Editing a nanobody against a YlbF family regulator

A leucine, set among aromatic and charged neighbours, marks a helical site on the target, a YlbF family regulator from Verrucomicrobiota. The binder is a nanobody. All structures and outcomes here are computed, and none has been tested experimentally.

Target: MTLLAETSAVMTKTRELCAAIAGDEHFSRLQKDVERFLEDDCARLMYKTVHERGEELHQKQHAGIKLAPTEIGEFEAARDELMRNEVASSFLEAQGELEAMQRTIGKYITMTLELGRVPTEGELAESEGGCCGGGGGGGGCCS

Starting nanobody: DVQLQASGGGSVQAGGSLRLSCVASQNIYDFLAMGWYRQVPGSQRERVALIAFAFIKYAGSVEGRFTISRDNAKNSIYLQMNNLKPEDSAVYYCRALRYDDYWGQGTQVTVSS

Numbering runs sequentially along each chain, not by an antibody scheme. Each step edits the best binder so far, called the template.

Q: Is Asp100 to Tyr, in CDR3, likely to make the binder stickier?

A: No, likely less sticky. Asp100 forms a salt bridge with the target's Lys48, which neutral tyrosine cannot replace. The variant has no reliable pose, and Asp100 stays.

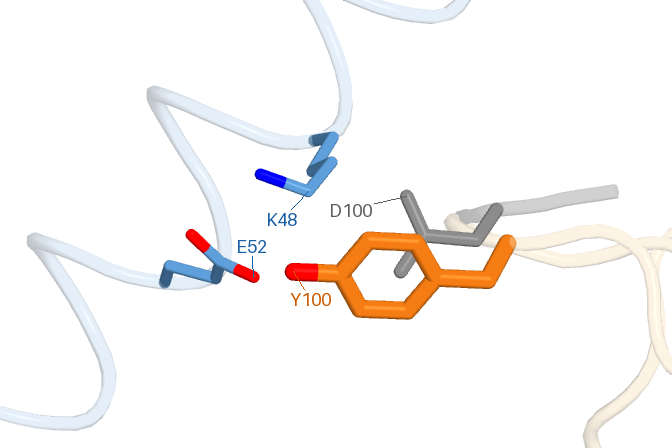
Asp100 to Tyr near the target's Lys48 and Glu52, with the old side chain gray, the new one orange and target residues blue. Here and below, any dashes link polar atoms that lie close in one sampled model; a bond that most other predictions lack is treated as absent in the text.

Q: Would Phe53 to Leu, in CDR2, be predicted to mature affinity?

A: Yes, predicted affinity rises. Phenylalanine rests on the target's Leu98, while leucine also reaches Val34 and Gln95, and the binder's Ala54 meets the target's Phe27. The smaller side chain probably seats better between the helices. Leu53 joins the template.

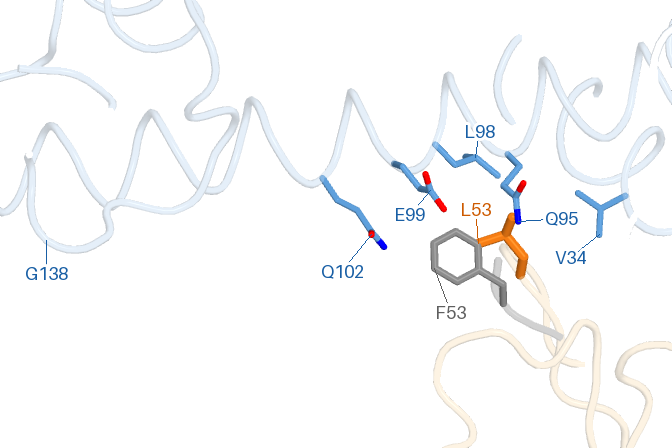
Phe53 to Leu beside the target's Val34, Gln95 and Leu98.

Q: Predicted gain, loss or no change from Leu97 to Val, in CDR3?

A: Gain. Leucine lies against the target's Arg44, whereas valine lies against Leu38, a more natural hydrophobic partner. The binder's Leu50 also meets that leucine, and its Tyr37 and Arg47 bond to the target's Glu39 and Glu35, respectively. CDR2 gives up some contacts, but Val97 is carried forward.

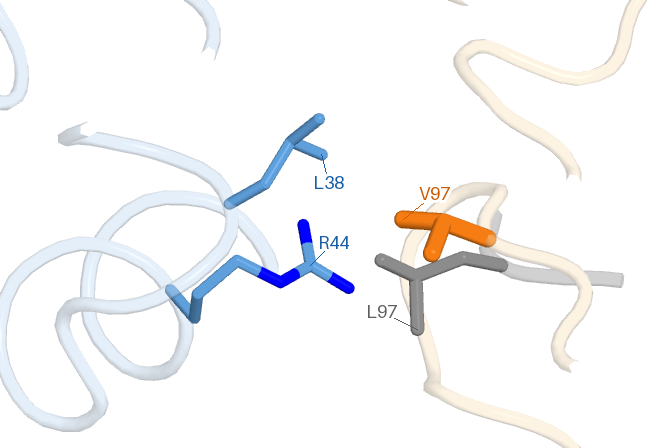
Leu97 to Val with the target's Leu38 and Arg44.

Q: Are Ala33 to Ser, Leu53 to Tyr, Arg95 to Tyr and Arg98 to Thr together likely to strengthen binding?

A: No, they probably weaken it greatly, and no dependable pose emerges. In the template, Ala33 and Leu53 make nonpolar contacts, and Arg95 bonds to the target's Glu39 and Leu38 backbone. Blame cannot be assigned to one edit, and all are dropped.

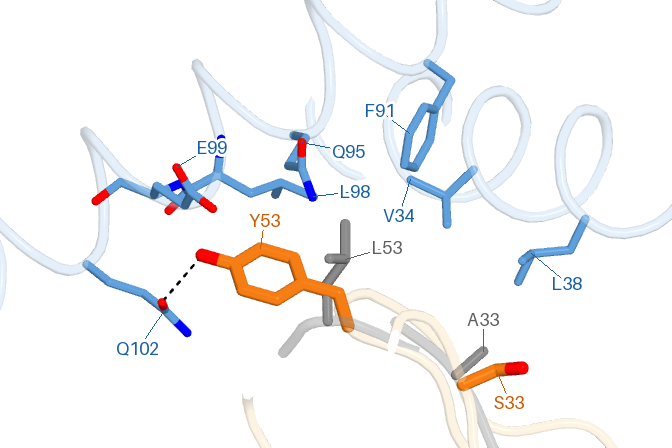
Leu53 to Tyr and Ala33 to Ser near the target's Val34, Leu38 and Gln95.

Q: Should Ala33 to Gly, in CDR1, be considered a predicted downgrade?

A: Yes, a downgrade. Alanine's methyl group sits on the target's Leu38, which glycine hardly reaches. The binder's Leu32 also leaves Leu38, and new contacts elsewhere apparently do not compensate. Ala33 stays.

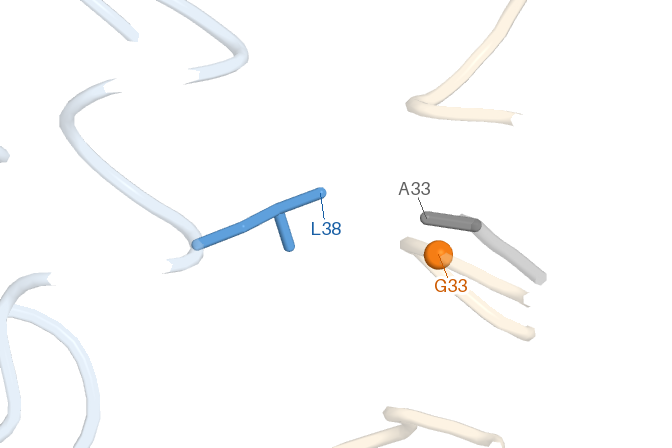
Ala33 to Gly beside the target's Leu38.

Q: In predicted binding, is Tyr99 to Phe, in CDR3, an improvement or a regression?

A: Neither; it performs on par. Both rings lie against the target's Tyr47 and His51, and the backbone hydrogen bond to Arg44 persists. Phenylalanine adds contact with Lys48, while the binder's Arg47 loses its salt bridge to Glu39. The hydroxyl seems dispensable, but the template is unchanged.

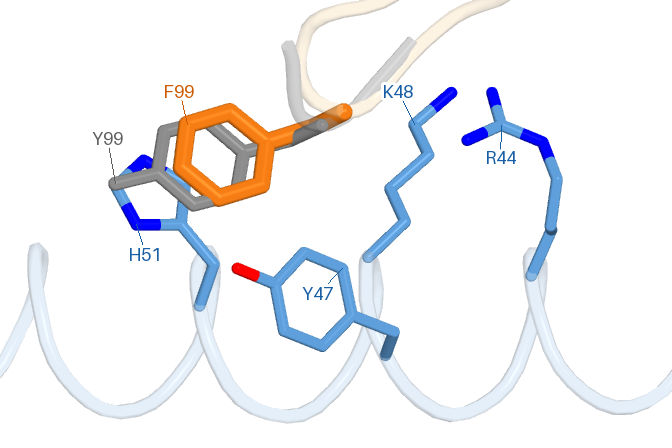
Tyr99 to Phe among the target's Arg44, Tyr47, Lys48 and His51.

Q: Is Phe55 to Trp, in CDR2, likely to make the binder stickier?

A: No, likely less sticky. Tryptophan keeps phenylalanine's contacts with the target's Gln31, Val34 and Leu98 and adds a hydrogen bond to Glu35, which also pairs with the binder's Lys57. These contacts do not explain the setback. Phe55 stays.

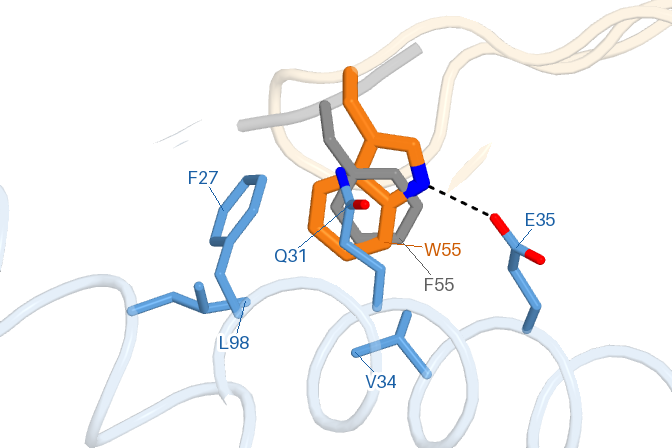
Phe55 to Trp near the target's Gln31, Val34, Glu35 and Leu98.

Q: Would Ala33 to Thr, Phe55 to Gly, Tyr99 to Phe and Asp101 to Leu together be predicted to mature affinity?

A: No, predicted affinity erodes sharply, with no trustworthy pose. The set removes the ring at binder position 55 and Asp101's salt bridge to the target's Arg44, and may crowd its Leu38. Phe99 is neutral alone, so suspicion falls on the others. None is kept.

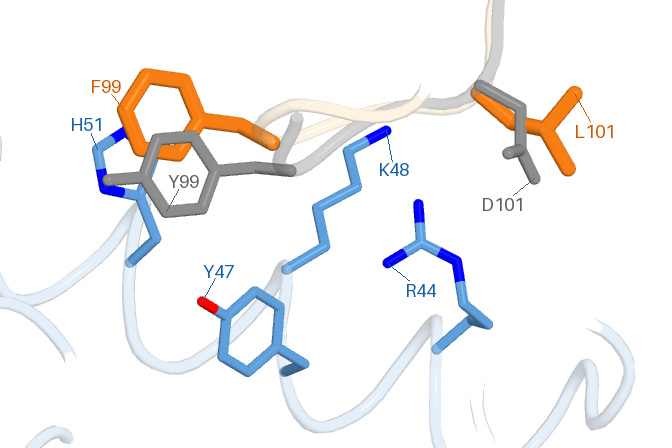
Tyr99 to Phe and Asp101 to Leu, overlaid on the template's pose near the target's Arg44, Tyr47, Lys48 and His51.

Q: Predicted gain, loss or no change from Phe55 to Asn?

A: A large loss, and the binder's placement becomes uncertain. Small, polar asparagine is presumably a poor substitute for a ring covering the target's Val34 and Leu98. The template stands.

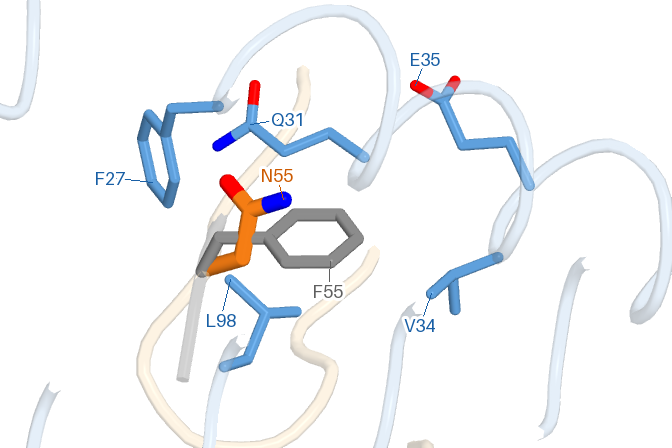
Phe55 to Asn, overlaid on the template's pose near the target's Gln31, Val34 and Leu98.

Q: Is Arg98 to Phe, in CDR3, likely to strengthen binding?

A: No, it probably weakens it greatly, leaving no reliable pose. The binder's Arg98 only grazes the target's Arg44 and Tyr47, so direct contacts do not account for this. The arginine may support the loop's shape, and it stays.

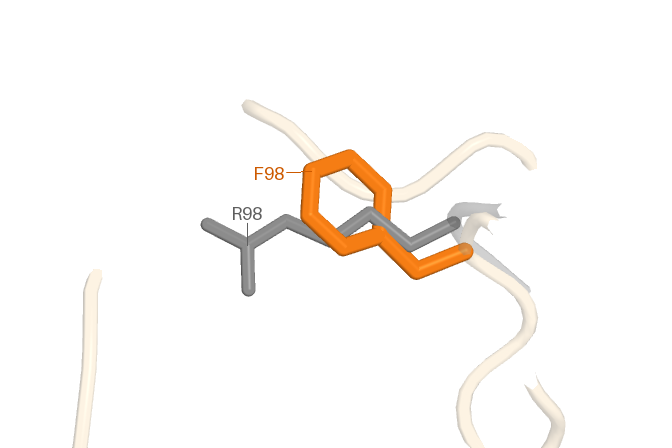
Arg98 to Phe, with no target residue close enough to draw.

Q: Should Ala52 to Pro, in CDR2, be considered a predicted downgrade?

A: Yes, a severe one, with no convincing pose. Ala52 just brushes the target's Val34 and Leu38. Proline restricts the backbone and may distort the loop that carries Leu53 and Phe55. It is discarded.

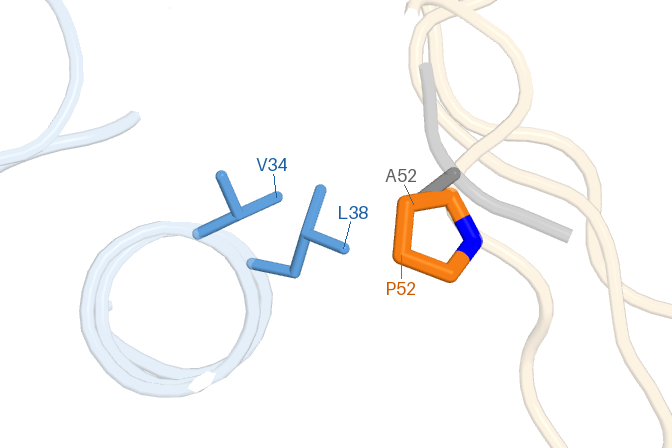
Ala52 to Pro beside the target's Val34 and Leu38.

Q: In predicted binding, is Leu53 to Tyr alone an improvement or a regression?

A: A regression. Tyrosine trades leucine's contacts with the target's Val34 and Gln95 for one with its Glu99. As with the original phenylalanine, a ring seems to fit this spot less well. Leu53 stays.

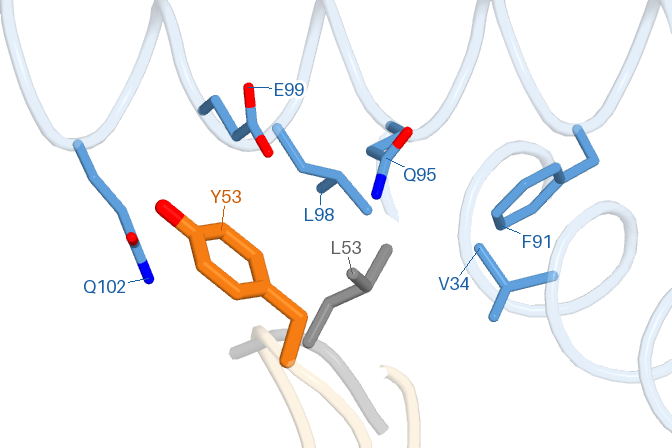
Leu53 to Tyr near the target's Val34, Gln95 and Glu99.

Q: Is Arg98 to Tyr likely to make the binder stickier?

A: No, likely far less sticky. Where arginine makes only glancing contact, tyrosine gains a backbone hydrogen bond to the target's Arg44. However, the binder's Leu32 slides off the target's Phe37 and Leu38 onto its Tyr47. An aromatic residue here may unsettle the neighbouring loops, and Arg98 is retained.

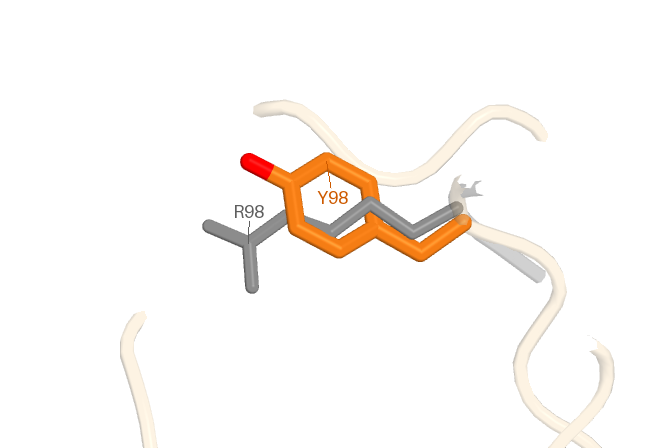
Arg98 to Tyr, with no target residue near enough to show.

Q: Would Leu32 to Tyr, Arg98 to Gly, Tyr99 to Asn and Asp100 to Ala together be predicted to mature affinity?

A: No, predicted affinity falls steeply, and no pose is dependable. CDR3 loses its arginine, its ring against the target's Tyr47 and His51, and its salt bridge to Lys48, while CDR1 brings a hydroxyl to a hydrophobic patch. The effects cannot be separated, and all are dropped.

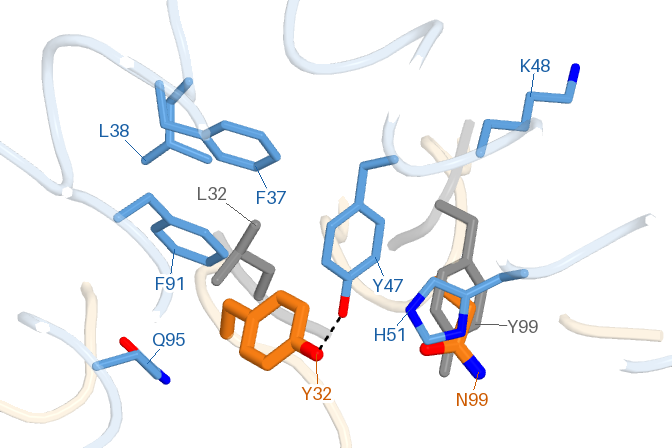
Leu32 to Tyr and Tyr99 to Asn near the target's Phe37, Leu38, Tyr47 and His51.

Q: Predicted gain, loss or no change from Leu32 to Phe, Ala54 to Ile, Tyr99 to Phe and Asp101 to Glu together?

A: Gain. Phe32 keeps the target's Phe37 and Phe91 and exchanges Leu38 for Tyr47, forming an aromatic cluster. Ile54 reaches the target's Leu98, whereas alanine only skims Gln102. Phe99 holds tyrosine's place, and Glu101 loses the salt bridge to the target's Arg44. Added hydrophobic packing plausibly outweighs lost polar bonds, though no single edit can be credited. All four enter the template.

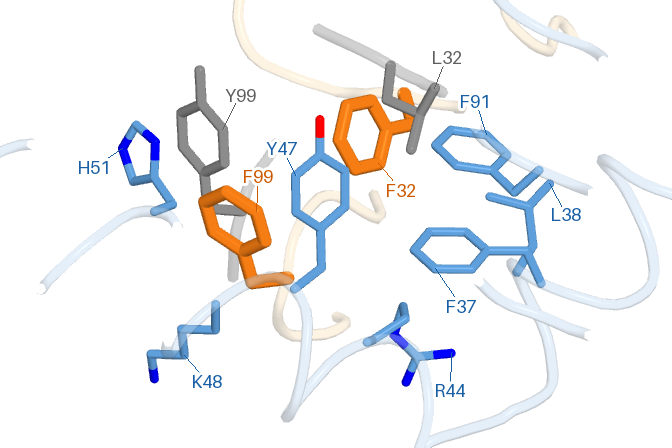
Tyr99 to Phe and Leu32 to Phe among the target's Phe37, Tyr47, His51 and Phe91.

Q: Is Phe55 to Glu likely to strengthen binding?

A: No, it probably weakens it greatly, and the pose is unresolved. Glutamate replaces the ring on the target's Val34 and Leu98 with a negative charge, which nearby Glu35 may repel. Phe55 stays.

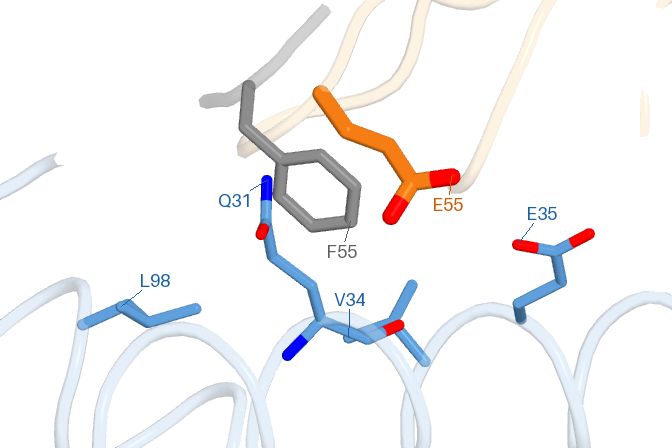
Phe55 to Glu near the target's Gln31, Val34, Glu35 and Leu98.

Q: Should Asp30 to Arg, in CDR1, be considered a predicted downgrade?

A: No, essentially a lateral move. Neither side chain makes lasting contact with the target, which probably explains why reversing the charge matters so little. The template keeps Asp30.

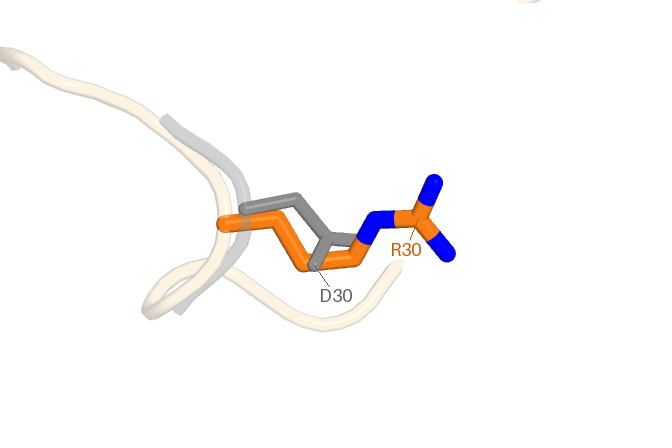
Asp30 to Arg, with no target residue close enough to draw.

The best design overall carries Phe32, Leu53, Ile54, Val97, Phe99 and Glu101. It is predicted to bind far better than the start, with moderate confidence in the modelled interface.

Final nanobody: DVQLQASGGGSVQAGGSLRLSCVASQNIYDFFAMGWYRQVPGSQRERVALIALIFIKYAGSVEGRFTISRDNAKNSIYLQMNNLKPEDSAVYYCRAVRFDEYWGQGTQVTVSS

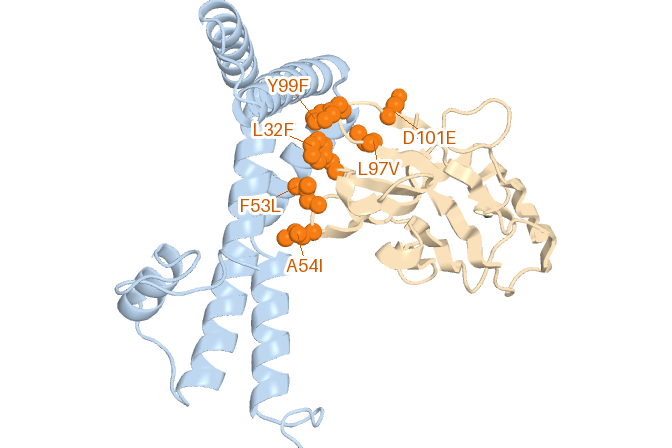
The final complex, with the target pale blue, the binder pale orange and side chains that differ from the start as orange spheres.

The predictions favor well-fitted hydrophobic side chains on this target. Its Leu38 suits the binder's compact Ala33 and Val97, alongside Leu50. The surface around its Val34 and Leu98 takes leucine at binder position 53 and phenylalanine at 55. Phe32 and Ile54 add packing, though they are tested only within a group. Binder position 99 accepts either tyrosine or phenylalanine against the target's Tyr47 and His51. Charge pairs complete the interface: the binder's Asp100, Arg95 and Arg47 meet the target's Lys48, Glu39 and Glu35, respectively.

In the binder, the predictions argue against glycine at 33, proline at 52, rings at 53, polar or oversized replacements at 55, and tyrosine at 100. They also favor keeping Arg98 over an aromatic residue, even though it scarcely meets the target.